This stretch of the target poses a mixed chemical problem. A shallow, greasy surface made mostly of helices wants to be covered by nonpolar side chains, but it is fringed with basic residues, a few acids and some exposed backbone. A binder has to bury the grease and still give the polar rim suitable partners. The target is the Restriction system protein Mrr-like N-terminal domain-containing protein from Chloroflexota, and the binder is a 77-residue minibinder of three helices. Every structure and every binding effect described here is computed; nothing has been measured.

Target sequence: MDVQSAVENLKDALKAAVDVKKSAGIQAFEAGEYDIAKQAANQAKAIEPILEAADQIAIQWEAVQAPGDILEIEKPKPKTKDQESIEVDFVIPILQVLEDEGGKGPTNEILDKVKLVIKDQLKAADYELLDDSKTIRWRESAQTSIKGMIKRGLLHSKAPKDTLRITPQGRLFFFEQQK
Starting binder sequence: SSKKAQIILMILFTIEDSIEEIEEFLEEEEEDSEDSKALKEVLKLLKELQKIVQSYLKKKSPDDFKRYQKYMAKIRQ

Here is the predicted structure of the unmutated complex.
């Protein structure tokens, strides 16, 4: 079986799963079980990104099978450190801790573990309270990095409240950094 | 990694993310329900697709496949 056929079978099964959820939701709604009906609708909608991912896999596979190599000459990596002079890099430590936790976890627990990973890089100033007298400087820096990671697509933008979850792009990024 | 190998790896990580989501949906369902049966069929087909793409990566870029296997073993512990 080739990839294109496997994707079509997967899409058919996903659509069937949506239809089962829709039927369950309709039955719940007619029975006056409105919380169950709402949950069924939300679950049916949650499958939609997986259908979109299947379509993208088919497109990406066509590119893999196309004649001619897509040459990406490994360029020297003389990245200027001055323009990225964040004294502490949180991106890789956050991804590492997330992968150690199975790809997701509560933000505060992830950051507590990130602190242990980077403790040798933290200085006294990083432990100071900010002007709001509530926020520790290094945690604010980490939250800023998290917002950037979401914007870059490395972390899910719609994870449950106060939860971090790595994306496939985040996993690829982390995977390529470990060479 | 070549650009094609990176696309194959992206496909593999996308499949894994989808498998994990379907497994989470299954945890919320009654055993043997219509919903559970439909989701188990999706899961089966995701795993079949995963095997096909993994086999292709192994053939196309054995070094990247070896690294991918090591990585997947680590995150599944």
């Amino acid at each position: 079986m080739d990839v294109q056929s496997a994707v079509e079978n997967l899409k058919d099964a996903l659509k069937a799963a949506v239809d089962v959820k829709k039927s369950a939701g309709i039955q719940a709604f007619e029975a006056g079980e409105y919380d169950i009906a709402k949950q069924a609708a939300n679950q049916a909608k949650a499958i939609e990104p997986i259908l979109e991912a299947a379509d993208q896999i088919a497109i990406q596979w066509e590119a893999v099978q196309a004649p001619g190599d897509i040459l990406e000459i490994e360029k020297p990596k003389p990245k200027t450190k001055d323009q990225e002079s964040i004294e502490v890099d949180f991106v890789i430590p956050i991804l590492q801790v997330l992968e150690d936790e199975g790809g997701k976890g509560p933000t505060n627990e992830i950051l507590d573990k990130v602190k242990l990973v980077i403790k040798d890089q933290l200085k006294a100033a990083d432990y100071e309270l900010l002007d709001d007298s509530k926020t520790i400087r290094w945690r604010e820096s980490a939250q800023t990095s998290i917002k950037g990671m979401i914007k870059r697509g490395l972390l899910h933008s719609k994870a449950p409240k106060d939860t971090l979850r790595i994306t496939p792009q985040g996993r690829l990024f982390f995977f390529e950094q470990q060479k | 990694s070549s650009k094609k190998a990176q696309i194959i790896l992206m496909i593999l990580f996308t499949i894994e993310d989808s498998i994990e989501e379907i497994e989470e949906f299954l945890e919320e369902e009654e055993e043997d329900s219509e919903d559970s049966k439909a989701l188990k069929e999706v899961l089966k087909l995701l795993k079949e697709l995963q095997k096909i793409v993994q086999s292709y990566l192994k053939k196309k870029s054995p070094d990247d496949f070896k690294r991918y296997q090591k990585y997947m073993a680590k995150i599944r512990q």

In the starting model, binder helix 1 lies along the middle of the site. Its Ile7, Ile11 and Phe13 cover the target's Gln60, Trp61 and Phe175, among others, while its Lys4 hydrogen-bonds to the target's backbone at Val64, Ala66 and Gly68. Binder helix 2 sets Ala38, Val42, Leu45, Leu46 and Leu49 against the target's first helix, from Val3 to Ala17. Binder helix 3 adds Arg67 and Tyr71 near the target's Phe175 and Glu99. The steps below run in order, each compared with the incumbent, the best design so far.

Step 1 makes three mutations to the starting design: glutamate 20 to leucine, phenylalanine 25 to leucine and leucine 39 to histidine. Glu20 forms a salt bridge with the target's Arg171, Phe25 packs against the target's Ala46, and Leu39 only grazes the target's Ala17. Together they are expected to make no real difference, and the incumbent stays. Leu20 now just brushes Arg171, Leu25 shifts to the target's Gln43, and His39 has slight contact with the target's Ala17, Lys21 and Ile47. Perhaps the lost ion pair matters little because it sits in water at the rim.

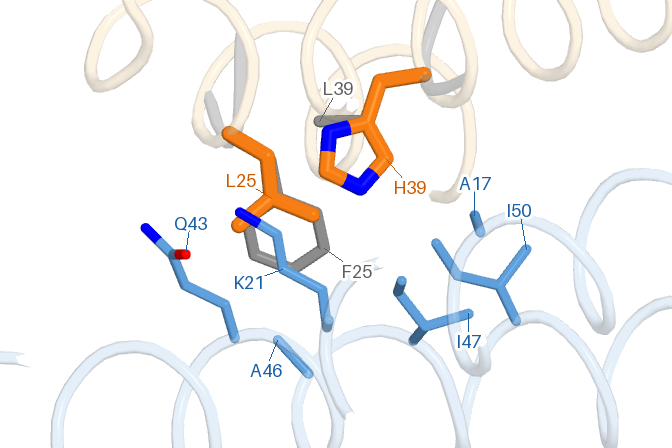
Close-up of phenylalanine 25 to leucine and leucine 39 to histidine, with old side chains in gray, new ones in orange and the target's Ala17, Lys21, Gln43, Ala46, Ile47 and Ile50 in blue. These views use one predicted model apiece and draw its polar contacts as dashes; the discussion ignores those that don't recur across predictions.

Step 2 is a single mutation, lysine 3 to arginine, near the start of helix 1. Lys3 lies against the target's Ile70. The swap is expected to be neutral, so the incumbent is unchanged. Arg3 keeps the contact with Ile70, and the likely reason for the flat result is that one long, positively charged side chain has replaced another.

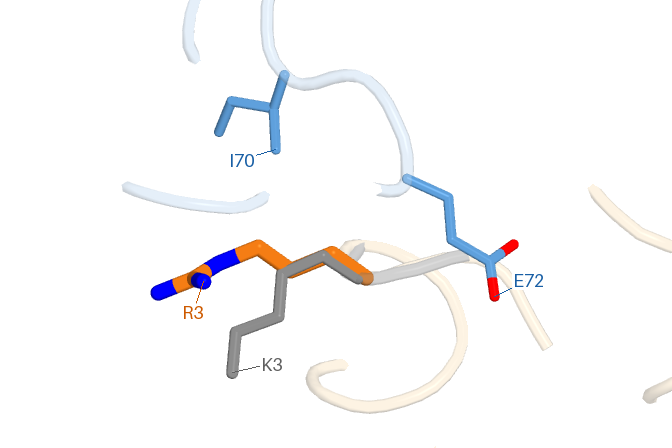
Close-up of lysine 3 to arginine beside the target's Ile70 and Glu72.

Step 3 takes aspartate 35 to glutamine, at the start of helix 2. Asp35 packs on the target's Val20 and Lys21 and forms a salt bridge with Lys21. No meaningful change is expected, and the mutation is not carried forward. Gln35 still covers Val20 and Lys21 but, being uncharged, gives up the salt bridge. Binder Glu29 also pairs with Lys21, which may soften the loss.

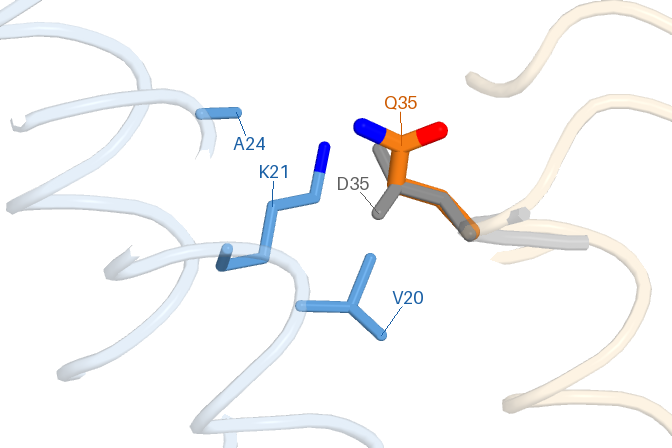
Close-up of aspartate 35 to glutamine beside the target's Val20, Lys21 and Ala24.

Step 4 combines glutamate 21 to aspartate, aspartate 35 to alanine and lysine 74 to arginine. In the incumbent, Glu21 grazes the target's Ile50 and Arg165, Asp35 has the Lys21 contacts just described, and Lys74 has no steady partner on the target. The set is expected to leave binding about where it was, and the incumbent stands. Asp21 gains a salt bridge with Arg165, Ala35 keeps only a light touch on Val20 and Lys21, and Arg74 has slight, scattered contacts. A charge pair gained and another lost may roughly cancel.

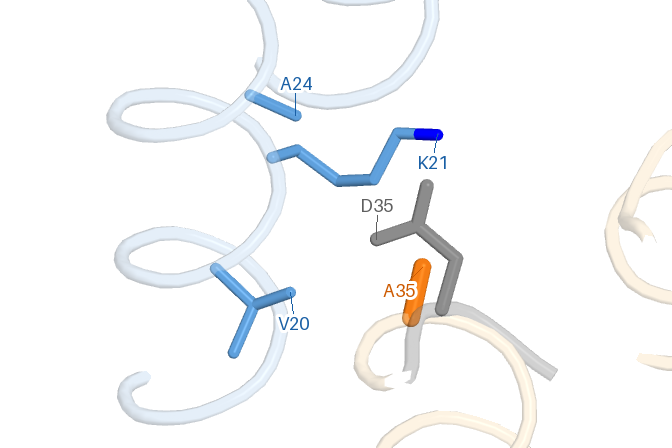
Close-up of aspartate 35 to alanine beside the target's Val20, Lys21 and Ala24.

Step 5 changes aspartate 17 to glutamate, midway along helix 1. Asp17 packs on the target's Pro168. This mutation is expected to help, and the design carrying Glu17 becomes the incumbent. Glu17 stays on Pro168 and adds a hydrogen bond to the target's His156. The probable reason is reach: glutamate has the same charge as aspartate on a longer side chain. Binder Phe25 also picks up the target's Ile47, but it does so in steps 2 to 4 as well, without any expected benefit there.

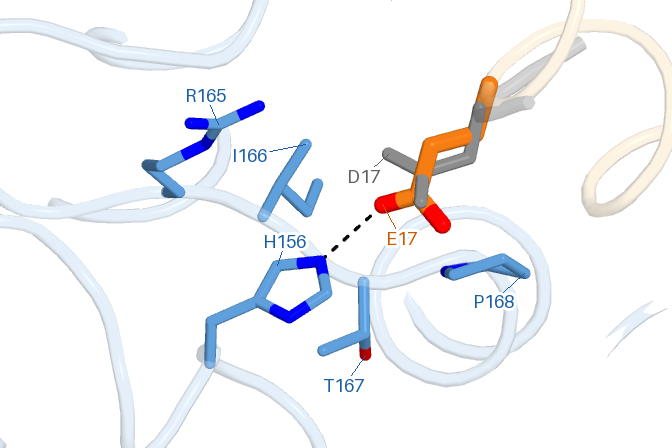
Close-up of aspartate 17 to glutamate beside the target's His156, Arg165, Ile166, Thr167 and Pro168.

Step 6 strips charge from helix 1 with glutamate 20 to asparagine, glutamate 24 to valine and glutamate 28 to serine. Glu20 pairs with the target's Arg171, Glu24 pairs with the target's Lys104, and Glu28 grazes the target's Gln43. The result is expected to be level with the incumbent, which is kept. Asn20 and Val24 have no steady contact with the target, and Ser28 still grazes Gln43. As in step 1, the ion pairs at this edge seem to contribute little, possibly because water competes for the charges.

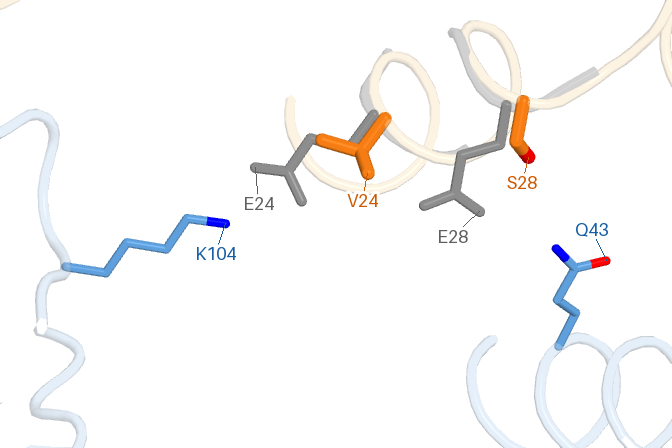
Close-up of glutamate 24 to valine and glutamate 28 to serine beside the target's Gln43 and Lys104.

Step 7 brings in glutamate 34 to serine, leucine 49 to phenylalanine and tyrosine 71 to leucine. Glu34 packs on the target's Val20. Leu49 sits on the target's Val3, Ala6 and Val7. Tyr71 hydrogen-bonds to the target's Glu99 and packs on Phe174 and Phe175. The combination is expected to hurt badly, and none of it is kept. Phe49 actually touches more of the target, adding Leu10 and Ile57, while Leu71 merely skims Glu99 and Phe175. Leucine cannot hydrogen-bond through its side chain, so the loss at position 71 is a plausible contributor, but the step does not separate the three.

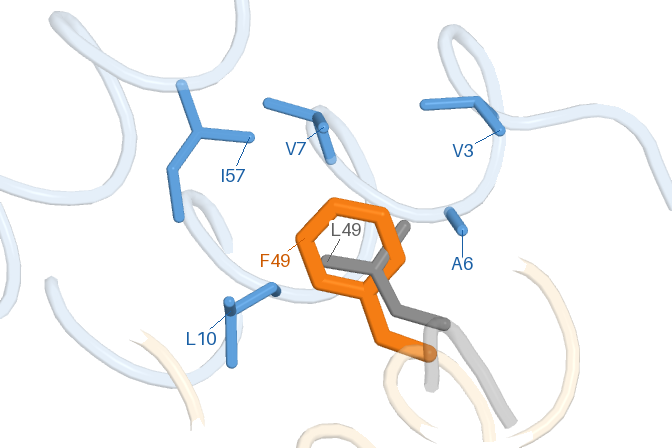
Close-up of leucine 49 to phenylalanine beside the target's Val3, Ala6, Val7, Leu10 and Ile57.

Step 8 applies methionine 10 to leucine, glutamate 21 to aspartate and leucine 45 to asparagine. Met10 packs on the target's Pro168, Gln169 and Leu172; Glu21 forms a salt bridge with the target's Arg165; Leu45 lies over the target's Asn9 and Leu10. As a set, these mutations are expected to help, and all three join Glu17 in the new incumbent. Leu10 keeps Pro168 and Gln169 but loses Leu172, Asp21 keeps its salt bridge, and Asn45 keeps both neighbors. Glu17 now also packs on Arg165. These small shifts do not clearly explain the gain, and nothing shows which mutation brings it.

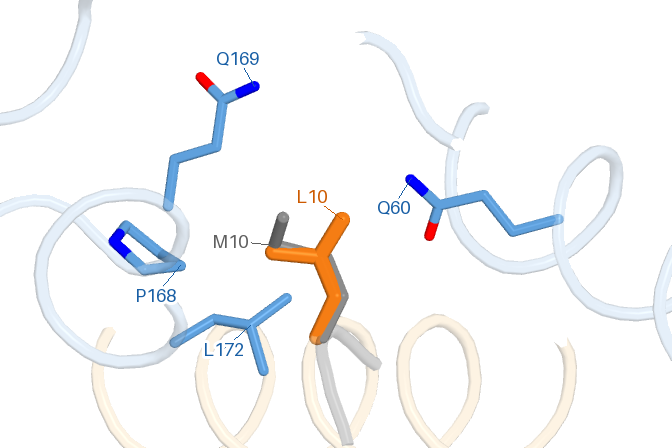
Close-up of methionine 10 to leucine beside the target's Gln60, Pro168, Gln169 and Leu172.

Step 9 tests lysine 4 to valine, valine 42 to phenylalanine and tyrosine 71 to glutamate. Lys4 hydrogen-bonds to the target's backbone at Val64 and Ala66 and packs on Val64 and Ile70. Val42 fits against the target's Ala13 and Leu14. Tyr71 holds Glu99 by a hydrogen bond and packs on Arg171, Phe174 and Phe175. Binding is expected to be hurt severely, so the incumbent remains. Val4 only grazes Val64, Phe42 spreads over Leu10, Ala13, Leu14 and Ile50, and Glu71 retains Phe175 alone. Valine's side chain has no polar group to replace the lysine's hydrogen bonds, which probably accounts for part of the damage; the shares remain unknown.

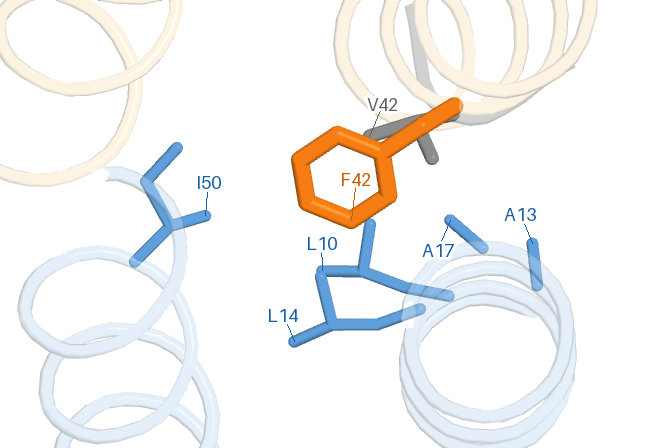
Close-up of valine 42 to phenylalanine beside the target's Leu10, Ala13, Leu14, Ala17 and Ile50.

Step 10 enlarges or reshapes three nonpolar contacts: isoleucine 11 to methionine, serine 18 to leucine and alanine 38 to phenylalanine. Ile11 packs on the target's Ile57, Gln60 and Trp61, Ser18 grazes Ile50 and Ala53, and Ala38 sits on Ala17. The trio is expected to hurt, and the incumbent holds. Met11 loses Ile57, whereas Leu18 packs firmly on Ile50 and Ala53, and Phe38 covers Ala13, Leu14 and Ala17. Meanwhile, binder Glu29 loses its salt bridge with Lys21 and Val42 loses Ala13. The added bulk may be displacing neighbors, though no single mutation can be blamed.

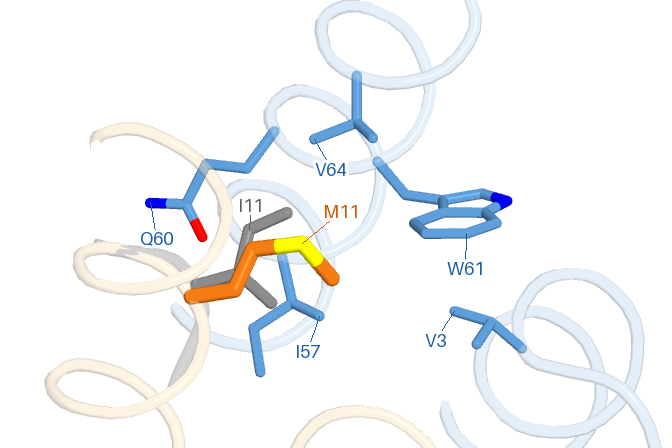
Close-up of isoleucine 11 to methionine beside the target's Val3, Ile57, Gln60, Trp61 and Val64.

Step 11 is tyrosine 56 to methionine, near the end of helix 2. Tyr56 packs on the target's Trp61 and Val64 and hydrogen-bonds to Gln65. The mutation is expected to be close to neutral, and it is not adopted. Met56 keeps Trp61 but loses the other two contacts, while binder Ile8 moves onto Trp61. Nonpolar cover on the tryptophan is preserved, which may be enough here.

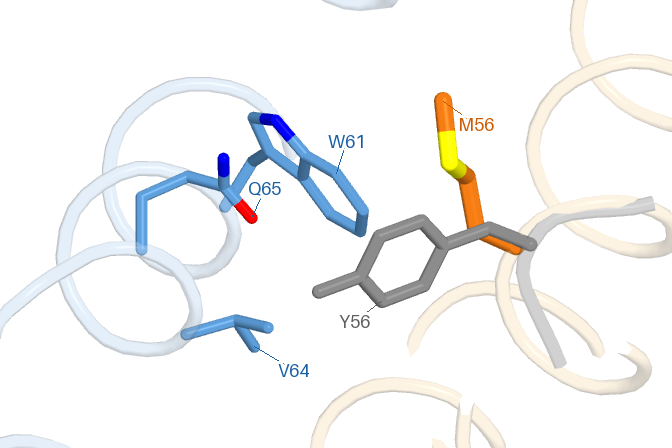
Close-up of tyrosine 56 to methionine beside the target's Trp61, Val64 and Gln65.

Step 12 revisits that position with tyrosine 56 to lysine, alongside aspartate 35 to alanine and glutamine 69 to methionine. Tyr56 has the contacts given in step 11, Asp35 pairs with Lys21, and Gln69 has no steady contact with the target. Again, little change is expected either way, and the incumbent stays. Lys56 packs on Val3 and Trp61, Ala35 only grazes Val20 and Lys21, and Met69 remains without a partner. Lysine's long carbon chain can still cover the tryptophan, a likely reason the swap is tolerated.

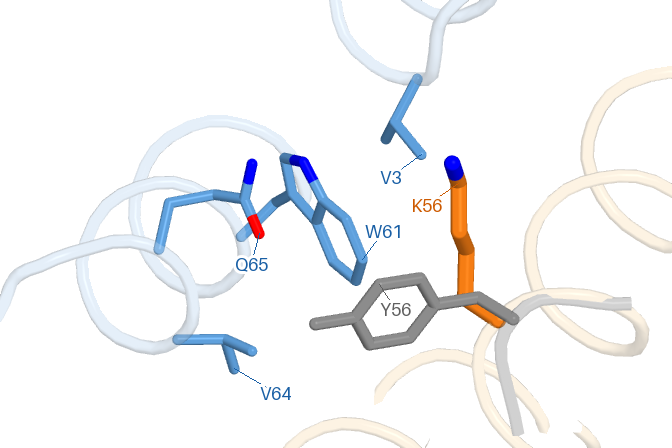
Close-up of tyrosine 56 to lysine beside the target's Val3, Trp61, Val64 and Gln65.

Step 13 replaces glutamate 20 with methionine. In this incumbent, Glu20 no more than grazes the target's Arg171. The mutation is expected to have no appreciable effect and is left out. Met20 has only slight contact with the target's Gly102, so there is little interaction to gain or lose.

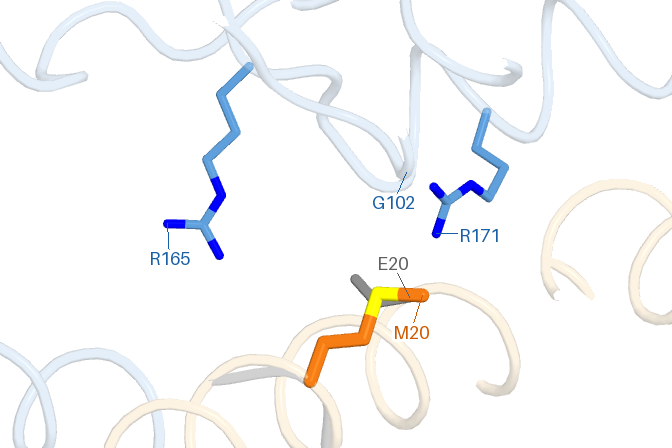
Close-up of glutamate 20 to methionine beside the target's Gly102, Arg165 and Arg171.

Step 14 turns serine 1 to histidine, at the flexible start of the chain. Ser1 hydrogen-bonds to the target's Glu176. The two designs are expected to bind about equally, and serine is retained. His1 instead hydrogen-bonds to and packs on the target's Lys179. One polar contact stands in for another, which fits the flat result.

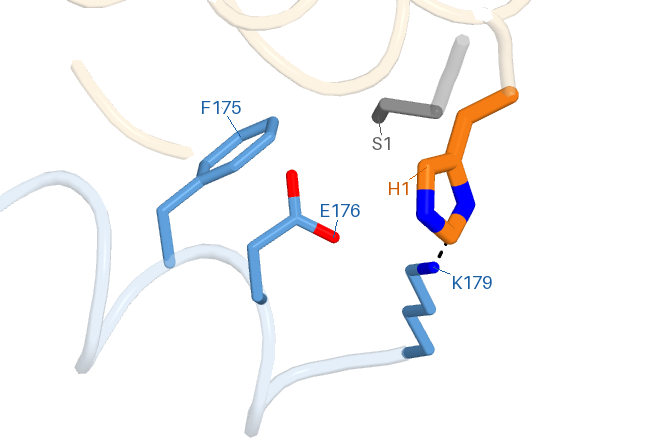
Close-up of serine 1 to histidine beside the target's Phe175, Glu176 and Lys179.

Step 15 is glutamate 28 to isoleucine, near the end of helix 1. Glu28 grazes the target's Gln43. Binding is expected to stay the same, and the incumbent is kept. Ile28 grazes Gln43 just as lightly; the position seems too peripheral for its polarity to count.

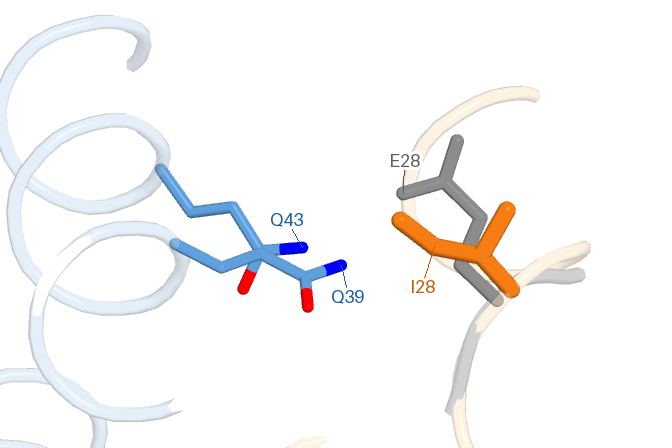
Close-up of glutamate 28 to isoleucine beside the target's Gln39 and Gln43.

Step 16 puts methionine in place of arginine 67, so the mutation is arginine 67 to methionine. Arg67 hydrogen-bonds to the target's backbone at Phe175 and Gln178 and packs on Phe175, but it also lies near the like-charged Lys179. The exchange is expected to come out even, and arginine stays. Met67 packs on Phe175, Gln178 and Lys179. Losing the hydrogen bonds may be offset by removing the clash of like charges.

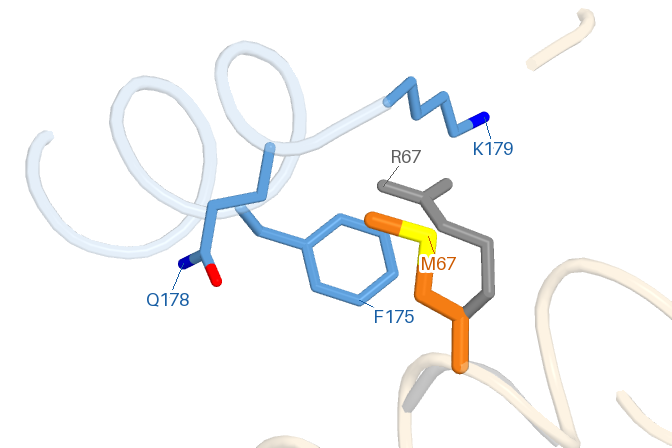
Close-up of arginine 67 to methionine beside the target's Phe175, Gln178 and Lys179.

Step 17 joins lysine 3 to leucine, phenylalanine 25 to methionine and aspartate 35 to alanine. Lys3 grazes the target's Ile70 and Glu72, Phe25 packs on Ala46 and Ile47, and Asp35 has its salt bridge with Lys21. The set is expected to be neutral, leaving the incumbent in place. Leu3 still has only light contacts, Met25 keeps both of Phe25's neighbors, and Ala35 again loses the ion pair. At position 25, a flexible nonpolar chain appears to serve as well as a ring.

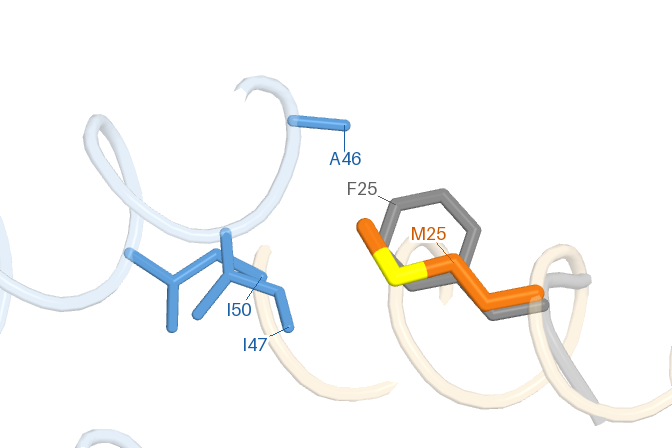
Close-up of phenylalanine 25 to methionine beside the target's Ala46, Ile47 and Ile50.

Step 18 changes glutamate 29 to phenylalanine, in the loop between helices 1 and 2. Glu29 forms a salt bridge with the target's Lys21. The mutation is expected to make no clear difference, and glutamate is kept. Phe29 packs on Gln43 instead. Asp35 is still present to pair with Lys21, which may cover the missing charge.

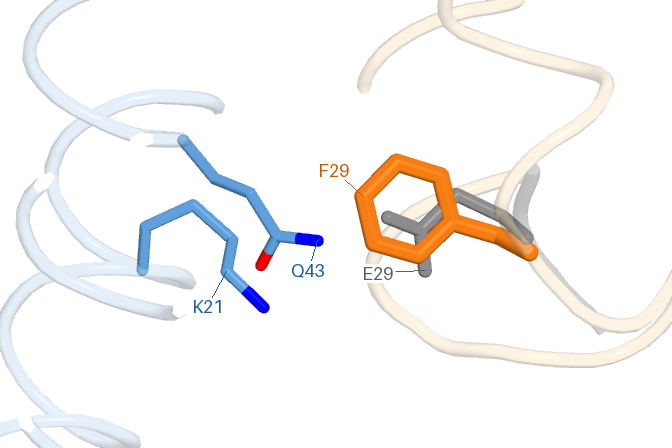
Close-up of glutamate 29 to phenylalanine beside the target's Lys21 and Gln43.

The best design overall is therefore the one from step 8, carrying aspartate 17 to glutamate, methionine 10 to leucine, glutamate 21 to aspartate and leucine 45 to asparagine. It is expected to bind far better than the start.

Best binder sequence: SSKKAQIILLILFTIEESIEDIEEFLEEEEEDSEDSKALKEVLKNLKELQKIVQSYLKKKSPDDFKRYQKYMAKIRQ

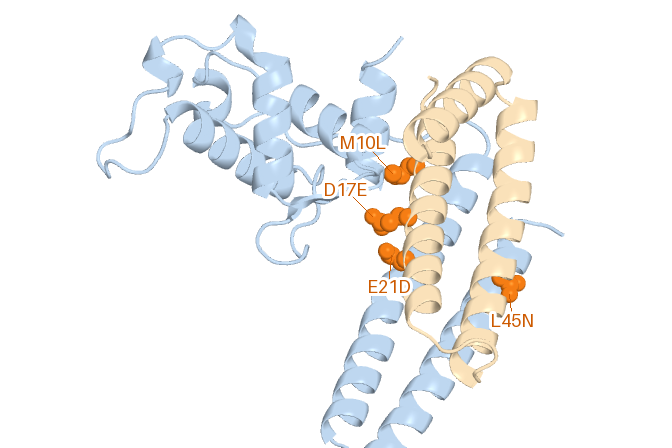
The whole final complex, with the target in pale blue, the binder in pale orange and the side chains that differ from the start as orange spheres.

The predictions favor a binder that keeps its nonpolar core and places polar groups where they have a definite partner. Position 17 offers the clearest lesson, since it was changed alone: a long acid that reaches His156 while resting on Pro168 is preferred to a shorter one. Leucine at 10, aspartate at 21 and asparagine at 45 are favored as a group, without separate credit.

Lysine at 4, which holds exposed backbone, and tyrosine at 71, which combines a ring with a hydrogen bond to Glu99, look worth keeping. Both replacements of Tyr71 fall in strongly harmful sets, though always with other mutations. Against the target's first helix, the small or medium nonpolar residues at 38, 42 and 49 also look safer than phenylalanine, with the same doubt. More contact there does not bring better predicted binding.

The rim is more forgiving. Positions 1, 3, 20, 25, 28, 29, 35, 56 and 67 accept the changes tried with little predicted effect, even when a salt bridge or hydrogen bond disappears. What the predictions advise against is adding bulk to a packed helix face for its own sake, or giving up Lys4 and Tyr71 without replacing what they do.